Interviewer: The target is the CRISPR-associated endoribonuclease Cas2: MRYRGKRFNEYVVVYDISDNRERLKVDRILKNYGFRVQKSVFECKLNEFLKKKLIAELQALNVKTGFIKIYLLTDIVDAKTLGRPSPSIDDKDAFIV

The starting design is a 92-residue minibinder: GLREFEALAKRMWQALYDDDLETYIREAKRFIALPTDNPEVLRMVAESRKRLAQGQAVLSGAISDPEAIDEAYGNAEYLAGKTIHGLRKLMQ

The predicted pose of the binder on its target:
Amino acid sequence: MRYRGKRFNEYVVVYDISDNRERLKVDRILKNYGFRVQKSVFECKLNEFLKKKLIAELQALNVKTGFIKIYLLTDIVDAKTLGRPSPSIDDKDAFIV
Amino acid sequence: GLREFEALAKRMWQALYDDDLETYIREAKRFIALPTDNPEVLRMVAESRKRLAQGQAVLSGAISDPEAIDEAYGNAEYLAGKTIHGLRKLMQ
């Protein structure tokens, strides 16, 4: 049976924040919810409760020097990596598996 | 040792992500039962005991509100993830 409502879904969180202090605060929060895949890009596995919690925590930071975007990854993602291979998520940093 | 705790926490985390509450409960019981005198791990065990009780309540139907079920799953997955992080830090 195919259905759209998985309990947990994958999200990509991207941010563009120029102030270093604000950026570090966003980074610290996101580490609790997922793992970094690029300098300002995290992948997070969230159900609706965690999604709301994450959004509330990020909103409370009141970021003034940029923005944060949260994208839902669908079941099928057409992604291609060009150039050097990207590092494996398990290579160095502690990640939620 | 710490590796055993980490392996169990990873299985707890994966079970919640897979919506396999029975496996989560089984692995959480094993996590809580492992002996340790490490204060940091004892704290993780205490927190995991709280989430286990909530998971058991969901399985039995004592928690039946869909939003409350979602909260229980979310809190347990979040704690399991932080527990994995903490254990890996201790093993460094």

Where do they meet?

Designer: The site spans the target's loop residues Arg7, Phe8 and Asn47, strand residue Lys45, and helical residues around Tyr33 and Phe49. The binder reaches it mainly through helices 1 and 4, plus the loop residue Asp19. All structures and binding effects here are computed estimates, untested by experiment.

Interviewer: Each candidate swaps binder residues in the running best. Should Trp13Phe/Asp70Ser/Glu77Asp be considered a gain-of-binding variant?

Designer: No, it is predicted to lose heavily against the starting design, with no reliable pose. Binder Asp70 originally forms a salt bridge with target Arg7 and hydrogen bonds to target Asn47 and the backbone of Glu48 and Phe49. A short, uncharged serine probably cannot sustain that network. However, binder Trp13 and Glu77, which rest on target Lys45 and Phe8, also shrink, so the cause is uncertain.

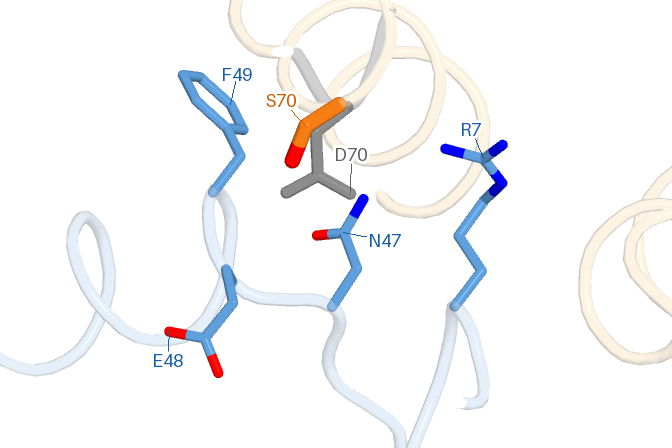
Asp70Ser is laid onto the earlier pose, with the old side chain gray, the new one orange, and target Arg7, Asn47, Glu48 and Phe49 blue. Dashes in these pictures mark polar contacts in a single prediction; the text goes by what most predictions agree on, which may be fewer bonds.

Interviewer: Does Trp13Lys/Tyr17Trp/Tyr73Lys/Tyr78Val strengthen the binder's hold?

Designer: No, predicted binding gets much weaker, and no convincing complex forms. The original aromatics cover much of the site: Trp13 meets target Lys45, Tyr17 target Phe8 and Lys45, Tyr73 target Arg7 and Phe8, and Tyr78 target Asn32, Tyr33 and Leu50. The lysines may repel the target's positive charges, while valine offers little reach.

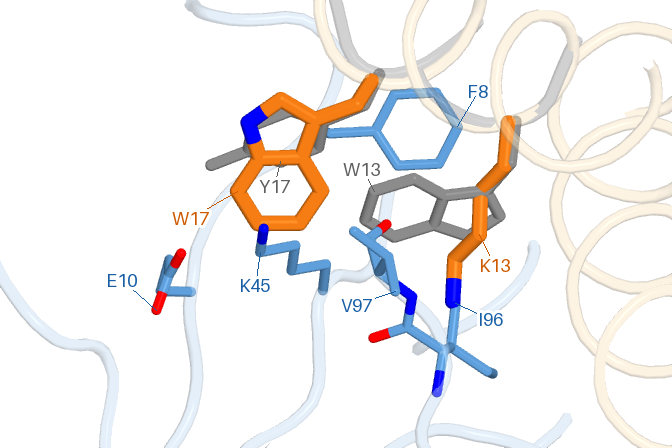
Tyr17Trp and Trp13Lys are overlaid on the earlier pose near target Phe8, Glu10 and Lys45.

Interviewer: Choose one label for Trp13Asp/Tyr17Trp/Tyr73Lys: beneficial, detrimental or neutral.

Designer: Detrimental, and strongly so in the prediction. Binder Tyr78 stays, yet the placement is still unreliable. Aspartate could complement target Lys45, but lysine replaces a ring lying against target Arg7 and Phe8, and tryptophan removes the hydroxyl that bonds to target Glu10. Their effects cannot be separated here.

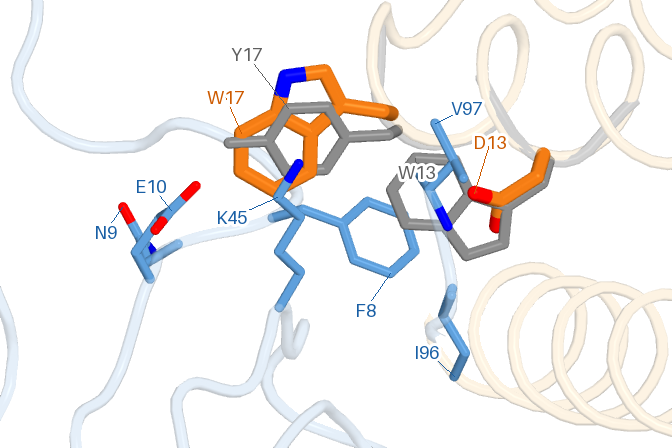
Tyr17Trp and Trp13Asp are overlaid on the earlier pose near target Phe8, Asn9, Glu10 and Lys45.

Interviewer: Would dropping Asp19Pro/Tyr78Asp mean missing a better binder?

Designer: No, drop it; expected binding declines sharply, without a trustworthy pose. Proline cannot keep binder Asp19's salt bridge to target Arg7, and it restricts the loop. Aspartate at 78 would put a charge against target Tyr33 and Leu50, which probably prefer an aromatic ring.

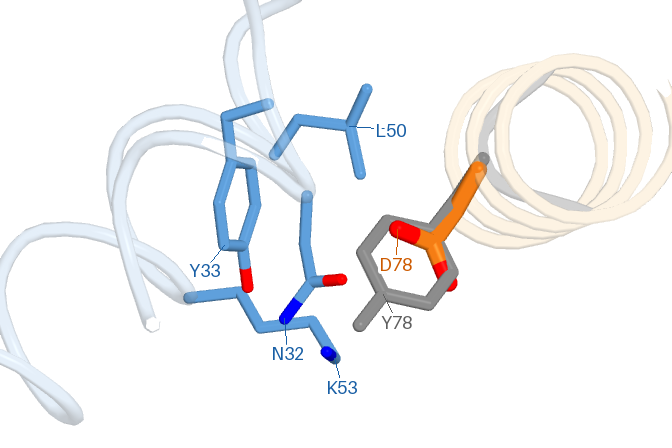
Tyr78Asp is placed on the earlier pose beside target Asn32, Tyr33, Leu50 and Lys53.

Interviewer: What does Asp19Tyr/Arg88Met do to the strength of the complex?

Designer: It weakens it in the model. Tyr19 lies along target Lys6, Arg7 and Phe8 and bonds to the Lys6 backbone, but gives up the salt bridge. The binder shifts, losing Asp70's hydrogen bond to target Asn47 and Tyr73's packing. Binder Arg88 only grazes target Ala94, and methionine finds no lasting partner. The new contacts seem to displace more useful ones.

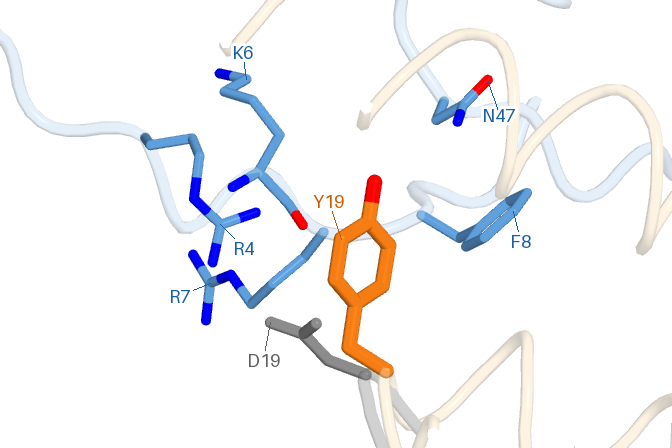
Asp19Tyr appears with target Lys6, Arg7, Phe8 and Asn47.

Interviewer: Does Tyr17Phe/His85Arg do anything to binding at all?

Designer: Yes, it strengthens predicted binding and becomes the running best. Phe17 keeps the packing against target Phe8 and Lys45 without bonding to Glu10, suggesting the hydroxyl is dispensable. Binder position 85 leaves target Ala94 and Phe95 to lie against target Lys31. Arginine's long chain may pack well enough to offset the like charges, but neither swap can take sole credit.

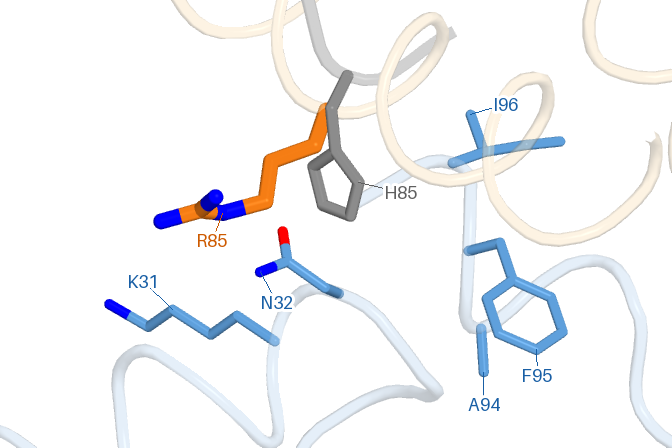
His85Arg appears with target Lys31, Asn32, Ala94 and Phe95.

Interviewer: Should Gln14Leu/Gly74Ala count as a gain in binding?

Designer: No, the computed loss is large, and the binder has no dependable placement. Binder Gln14 has no steady partner, while Gly74 just brushes target Phe8, Asn47, Phe49 and Leu50. Glycine may let helix 4 approach so closely that even a methyl group interferes, though Leu14 could also contribute.

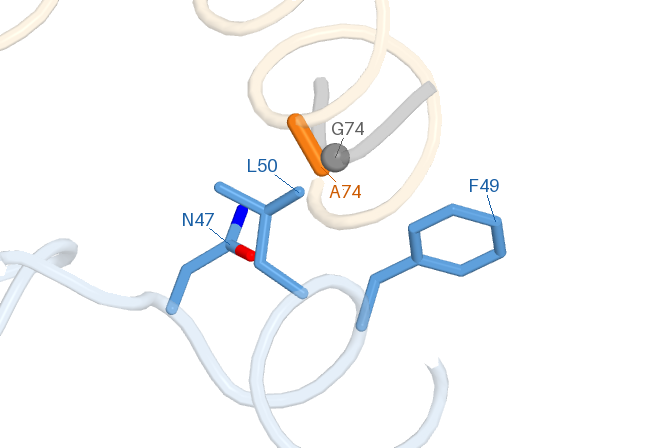
Gly74Ala is shown beside target Asn47, Phe49 and Leu50.

Interviewer: Does Phe17Trp/Glu71Asp/Tyr73Lys/Tyr78Val tighten the hold on the target?

Designer: No, modeled binding gets far weaker, leaving the pose unresolved. A bulkier ring faces target Phe8 and Lys45, a shorter acid faces target Phe49, and helix 4 loses the tyrosines that cover target Arg7 and Tyr33. Together they probably disrupt the fit across the site.

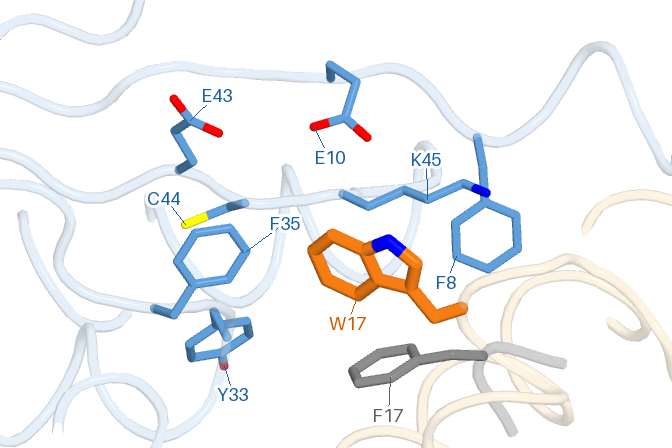
Phe17Trp is shown among target Phe8, Glu10, Phe35 and Lys45.

Interviewer: Is Asp19Lys/Ile69Leu/Glu77Asp beneficial, detrimental or neutral?

Designer: Detrimental, by a wide predicted margin. Lys19 touches target Arg7, but a like charge replaces the salt bridge. The pose moves, and binder Asp70 loses hydrogen bonds to target Asn47 and the Phe49 backbone. Asp77 still meets target Phe8 and Leu50. New contacts, including Leu69 against target Tyr3 and binder Tyr78 against target Lys53, apparently cannot compensate.

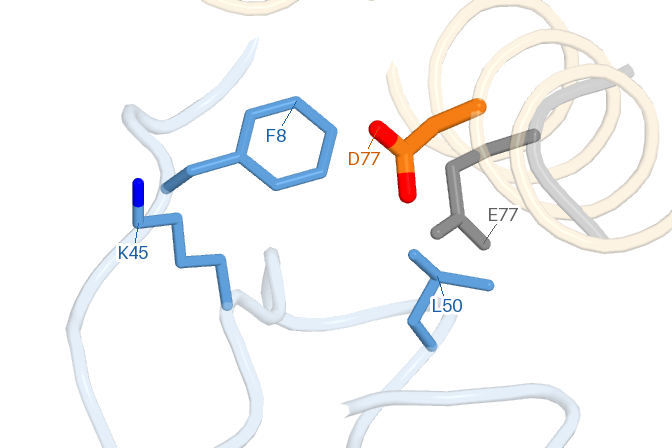
Glu77Asp appears with target Phe8, Lys45 and Leu50.

Interviewer: If I drop Trp13Asp/Gln14Asp/Phe17Trp/Ile69Arg, do I miss a better binder?

Designer: No, drop it; predicted binding declines. Position 13 trades packing against target Phe95 for a salt bridge with target Lys45, and Trp17 extends its packing to target Asn9 and Glu10. Asp14 stays unengaged. Arg69, however, brings positive charge near target Arg7, which isoleucine only skims. That repulsion may outweigh the added contacts.

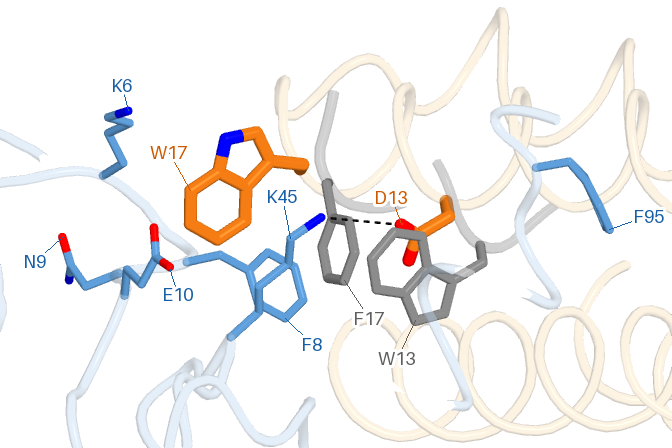
Phe17Trp and Trp13Asp appear with target Phe8, Asn9, Glu10, Lys45 and Phe95.

Interviewer: How does Lys10Ser/Phe17Gly/Glu71Arg/Tyr73Phe affect the strength of the complex?

Designer: It is predicted to weaken it greatly. Gly17 leaves target Phe8 and Lys45 almost untouched, so the missing ring is a plausible cause. Phe73 keeps target Phe8 but loses Arg7, and in the shifted pose binder Asp19 exchanges its salt bridge for a backbone hydrogen bond. Arg71 still meets target Phe49, and binder position 10 remains off the interface.

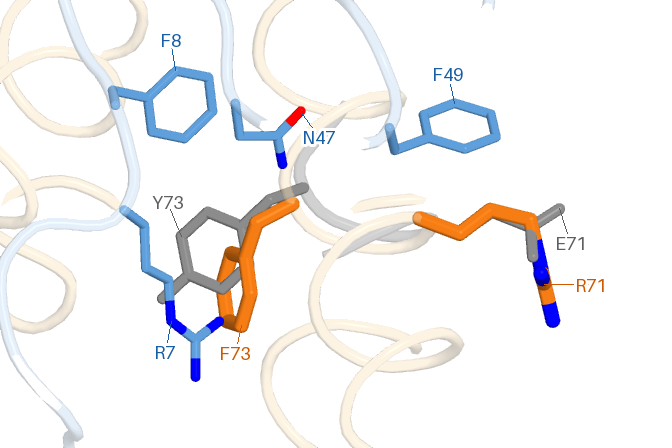
Tyr73Phe and Glu71Arg are shown with target Arg7, Phe8, Asn47 and Phe49.

Interviewer: Does Met12Gln/Ile69Gln/Ala76Met/Glu77Ala change binding at all?

Designer: Yes, it strengthens computed binding, and these swaps join the running best. Ala77 keeps target Phe8 but releases Leu50, Gln69 only skims target Arg7, and positions 12 and 76 have no steady target partner. Binder Arg85 gains a hydrogen bond to the target's Lys31 backbone, while binder Asn75 leaves target Phe49. These contacts do not clearly explain the gain.

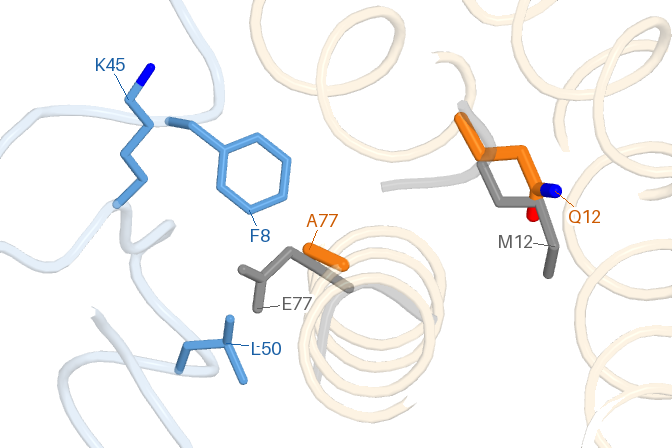
Glu77Ala and Met12Gln are shown with target Phe8, Lys45 and Leu50.

Interviewer: Is Asp70Arg/Glu71Asp/Tyr73Lys a gain-of-binding variant?

Designer: No, it loses a great deal of predicted binding and finds no credible pose. Arginine cannot accept hydrogen bonds from the target's Glu48 and Phe49 backbone as aspartate can. Both it and Lys73 would also put positive charge near target Arg7, while Asp71 shortens the chain against Phe49. Any of these could contribute.

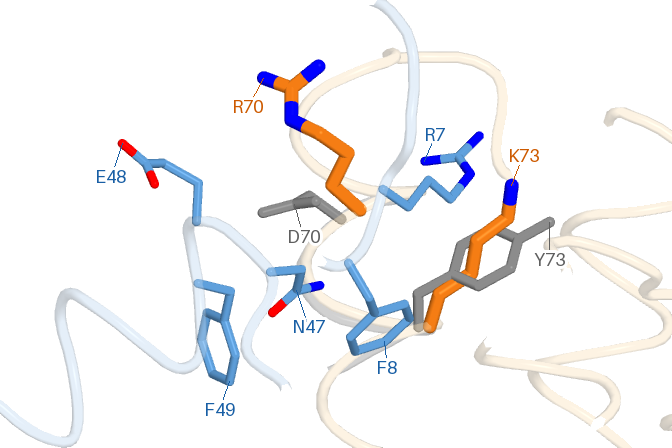
Asp70Arg and Tyr73Lys are laid onto the earlier pose by target Arg7, Phe8, Asn47, Glu48 and Phe49.

Interviewer: Does Tyr73Asp/Arg88Ile strengthen the binder's grip?

Designer: No, expected binding gets weaker. Asp73 gains a salt bridge with target Arg4 and keeps Phe8, but loses the packing against target Arg7. Position 88 merely trades a glancing contact with target Phe35 for one with Phe95. This suggests the ring is worth more than the new charge pair.

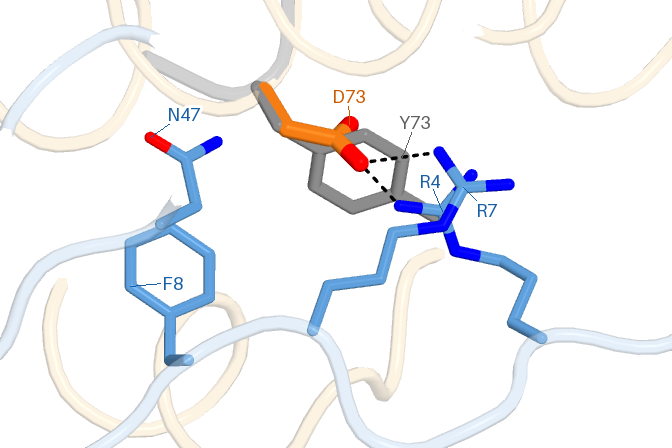
Tyr73Asp appears near target Arg4, Arg7, Phe8 and Asn47, with the old binder laid onto the new pose.

Interviewer: Which label fits Trp13Gln/Gln56Glu/Ala80Met: beneficial, detrimental or neutral?

Designer: Beneficial, according to the prediction, so it becomes the running best. Trp13's packing against target Phe35 and Lys45 disappears, and none of the new side chains steadily touches the target. Binder Arg85 does gain packing against target Asn32. The benefit may be indirect, but the contacts leave it largely unexplained.

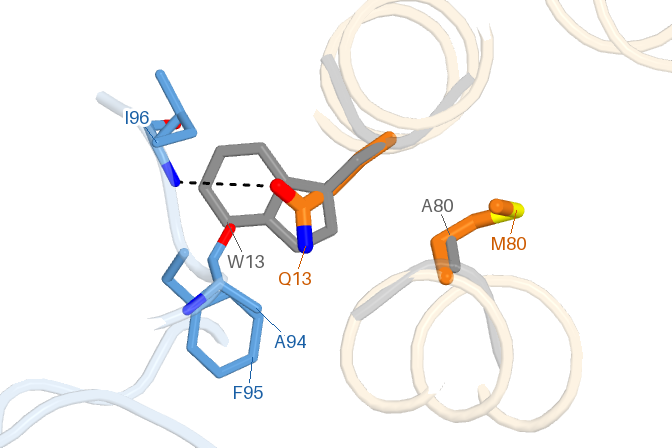
Trp13Gln and Ala80Met appear with target Ala94, Phe95 and Ile96, with the old binder laid onto the new pose.

Interviewer: Would leaving out Phe17Gly/Gly81Trp/Arg85Lys mean missing a better binder?

Designer: No, leave it out; modeled binding falls steeply. Unlike glycine, Trp81 reaches target Gly34, Phe35, Ala94 and Phe95 and bonds to the target's Lys31 backbone. Lys85 keeps its own bond to that backbone but loses target Asn32, and Gly17 gives up the packing against target Phe8 and Lys45. The new patch apparently cannot make up for those losses.

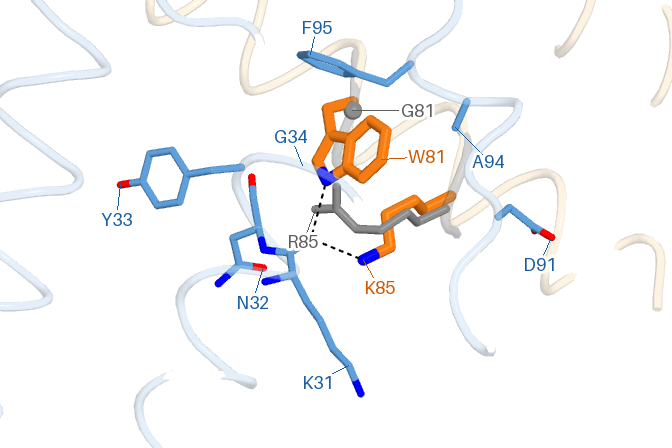
Gly81Trp and Arg85Lys are shown with target Lys31, Asn32, Gly34, Ala94 and Phe95.

Interviewer: Which design is best overall?

Designer: The one combining Tyr17Phe/His85Arg, Met12Gln/Ile69Gln/Ala76Met/Glu77Ala and Trp13Gln/Gln56Glu/Ala80Met. It is predicted to bind far better than the start, with a confidently modeled interface. Its sequence is: GLREFEALAKRQQQALFDDDLETYIREAKRFIALPTDNPEVLRMVAESRKRLAQGEAVLSGAISDPEAQDEAYGNMAYLMGKTIRGLRKLMQ

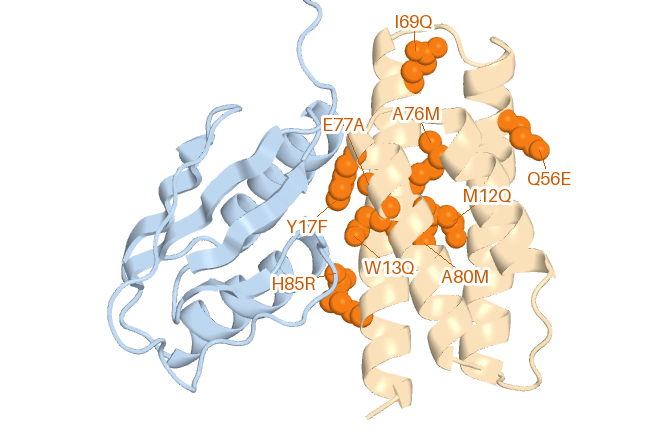
The final complex shows the target in pale blue, the binder in pale orange, and side chains that differ from the start as orange spheres.

Interviewer: What does this target want from a binder?

Designer: The predictions favor aspartates at binder positions 19 and 70. Both pair with target Arg7, and Asp70 also bonds to target Asn47 and the backbone just beyond it. They favor aromatic packing too: Phe17 against target Phe8 and Lys45, Tyr73 against target Arg7 and Phe8, and Tyr78 against target Asn32, Tyr33 and Leu50. Binder Arg85 bonds to target Lys31's backbone and Asn32, while binder Glu71 rests on target Phe49. Alanine suffices at binder position 77, and position 13 needs no ring.

The predictions disfavor positive charge near target Arg7, removing the binder's rings at 17, 73 or 78, and possibly enlarging Phe17 or Gly74. Because the swaps come in groups, these preferences are inferences. Overall, they favor preserving the acidic and aromatic contacts over adding new ones at their expense.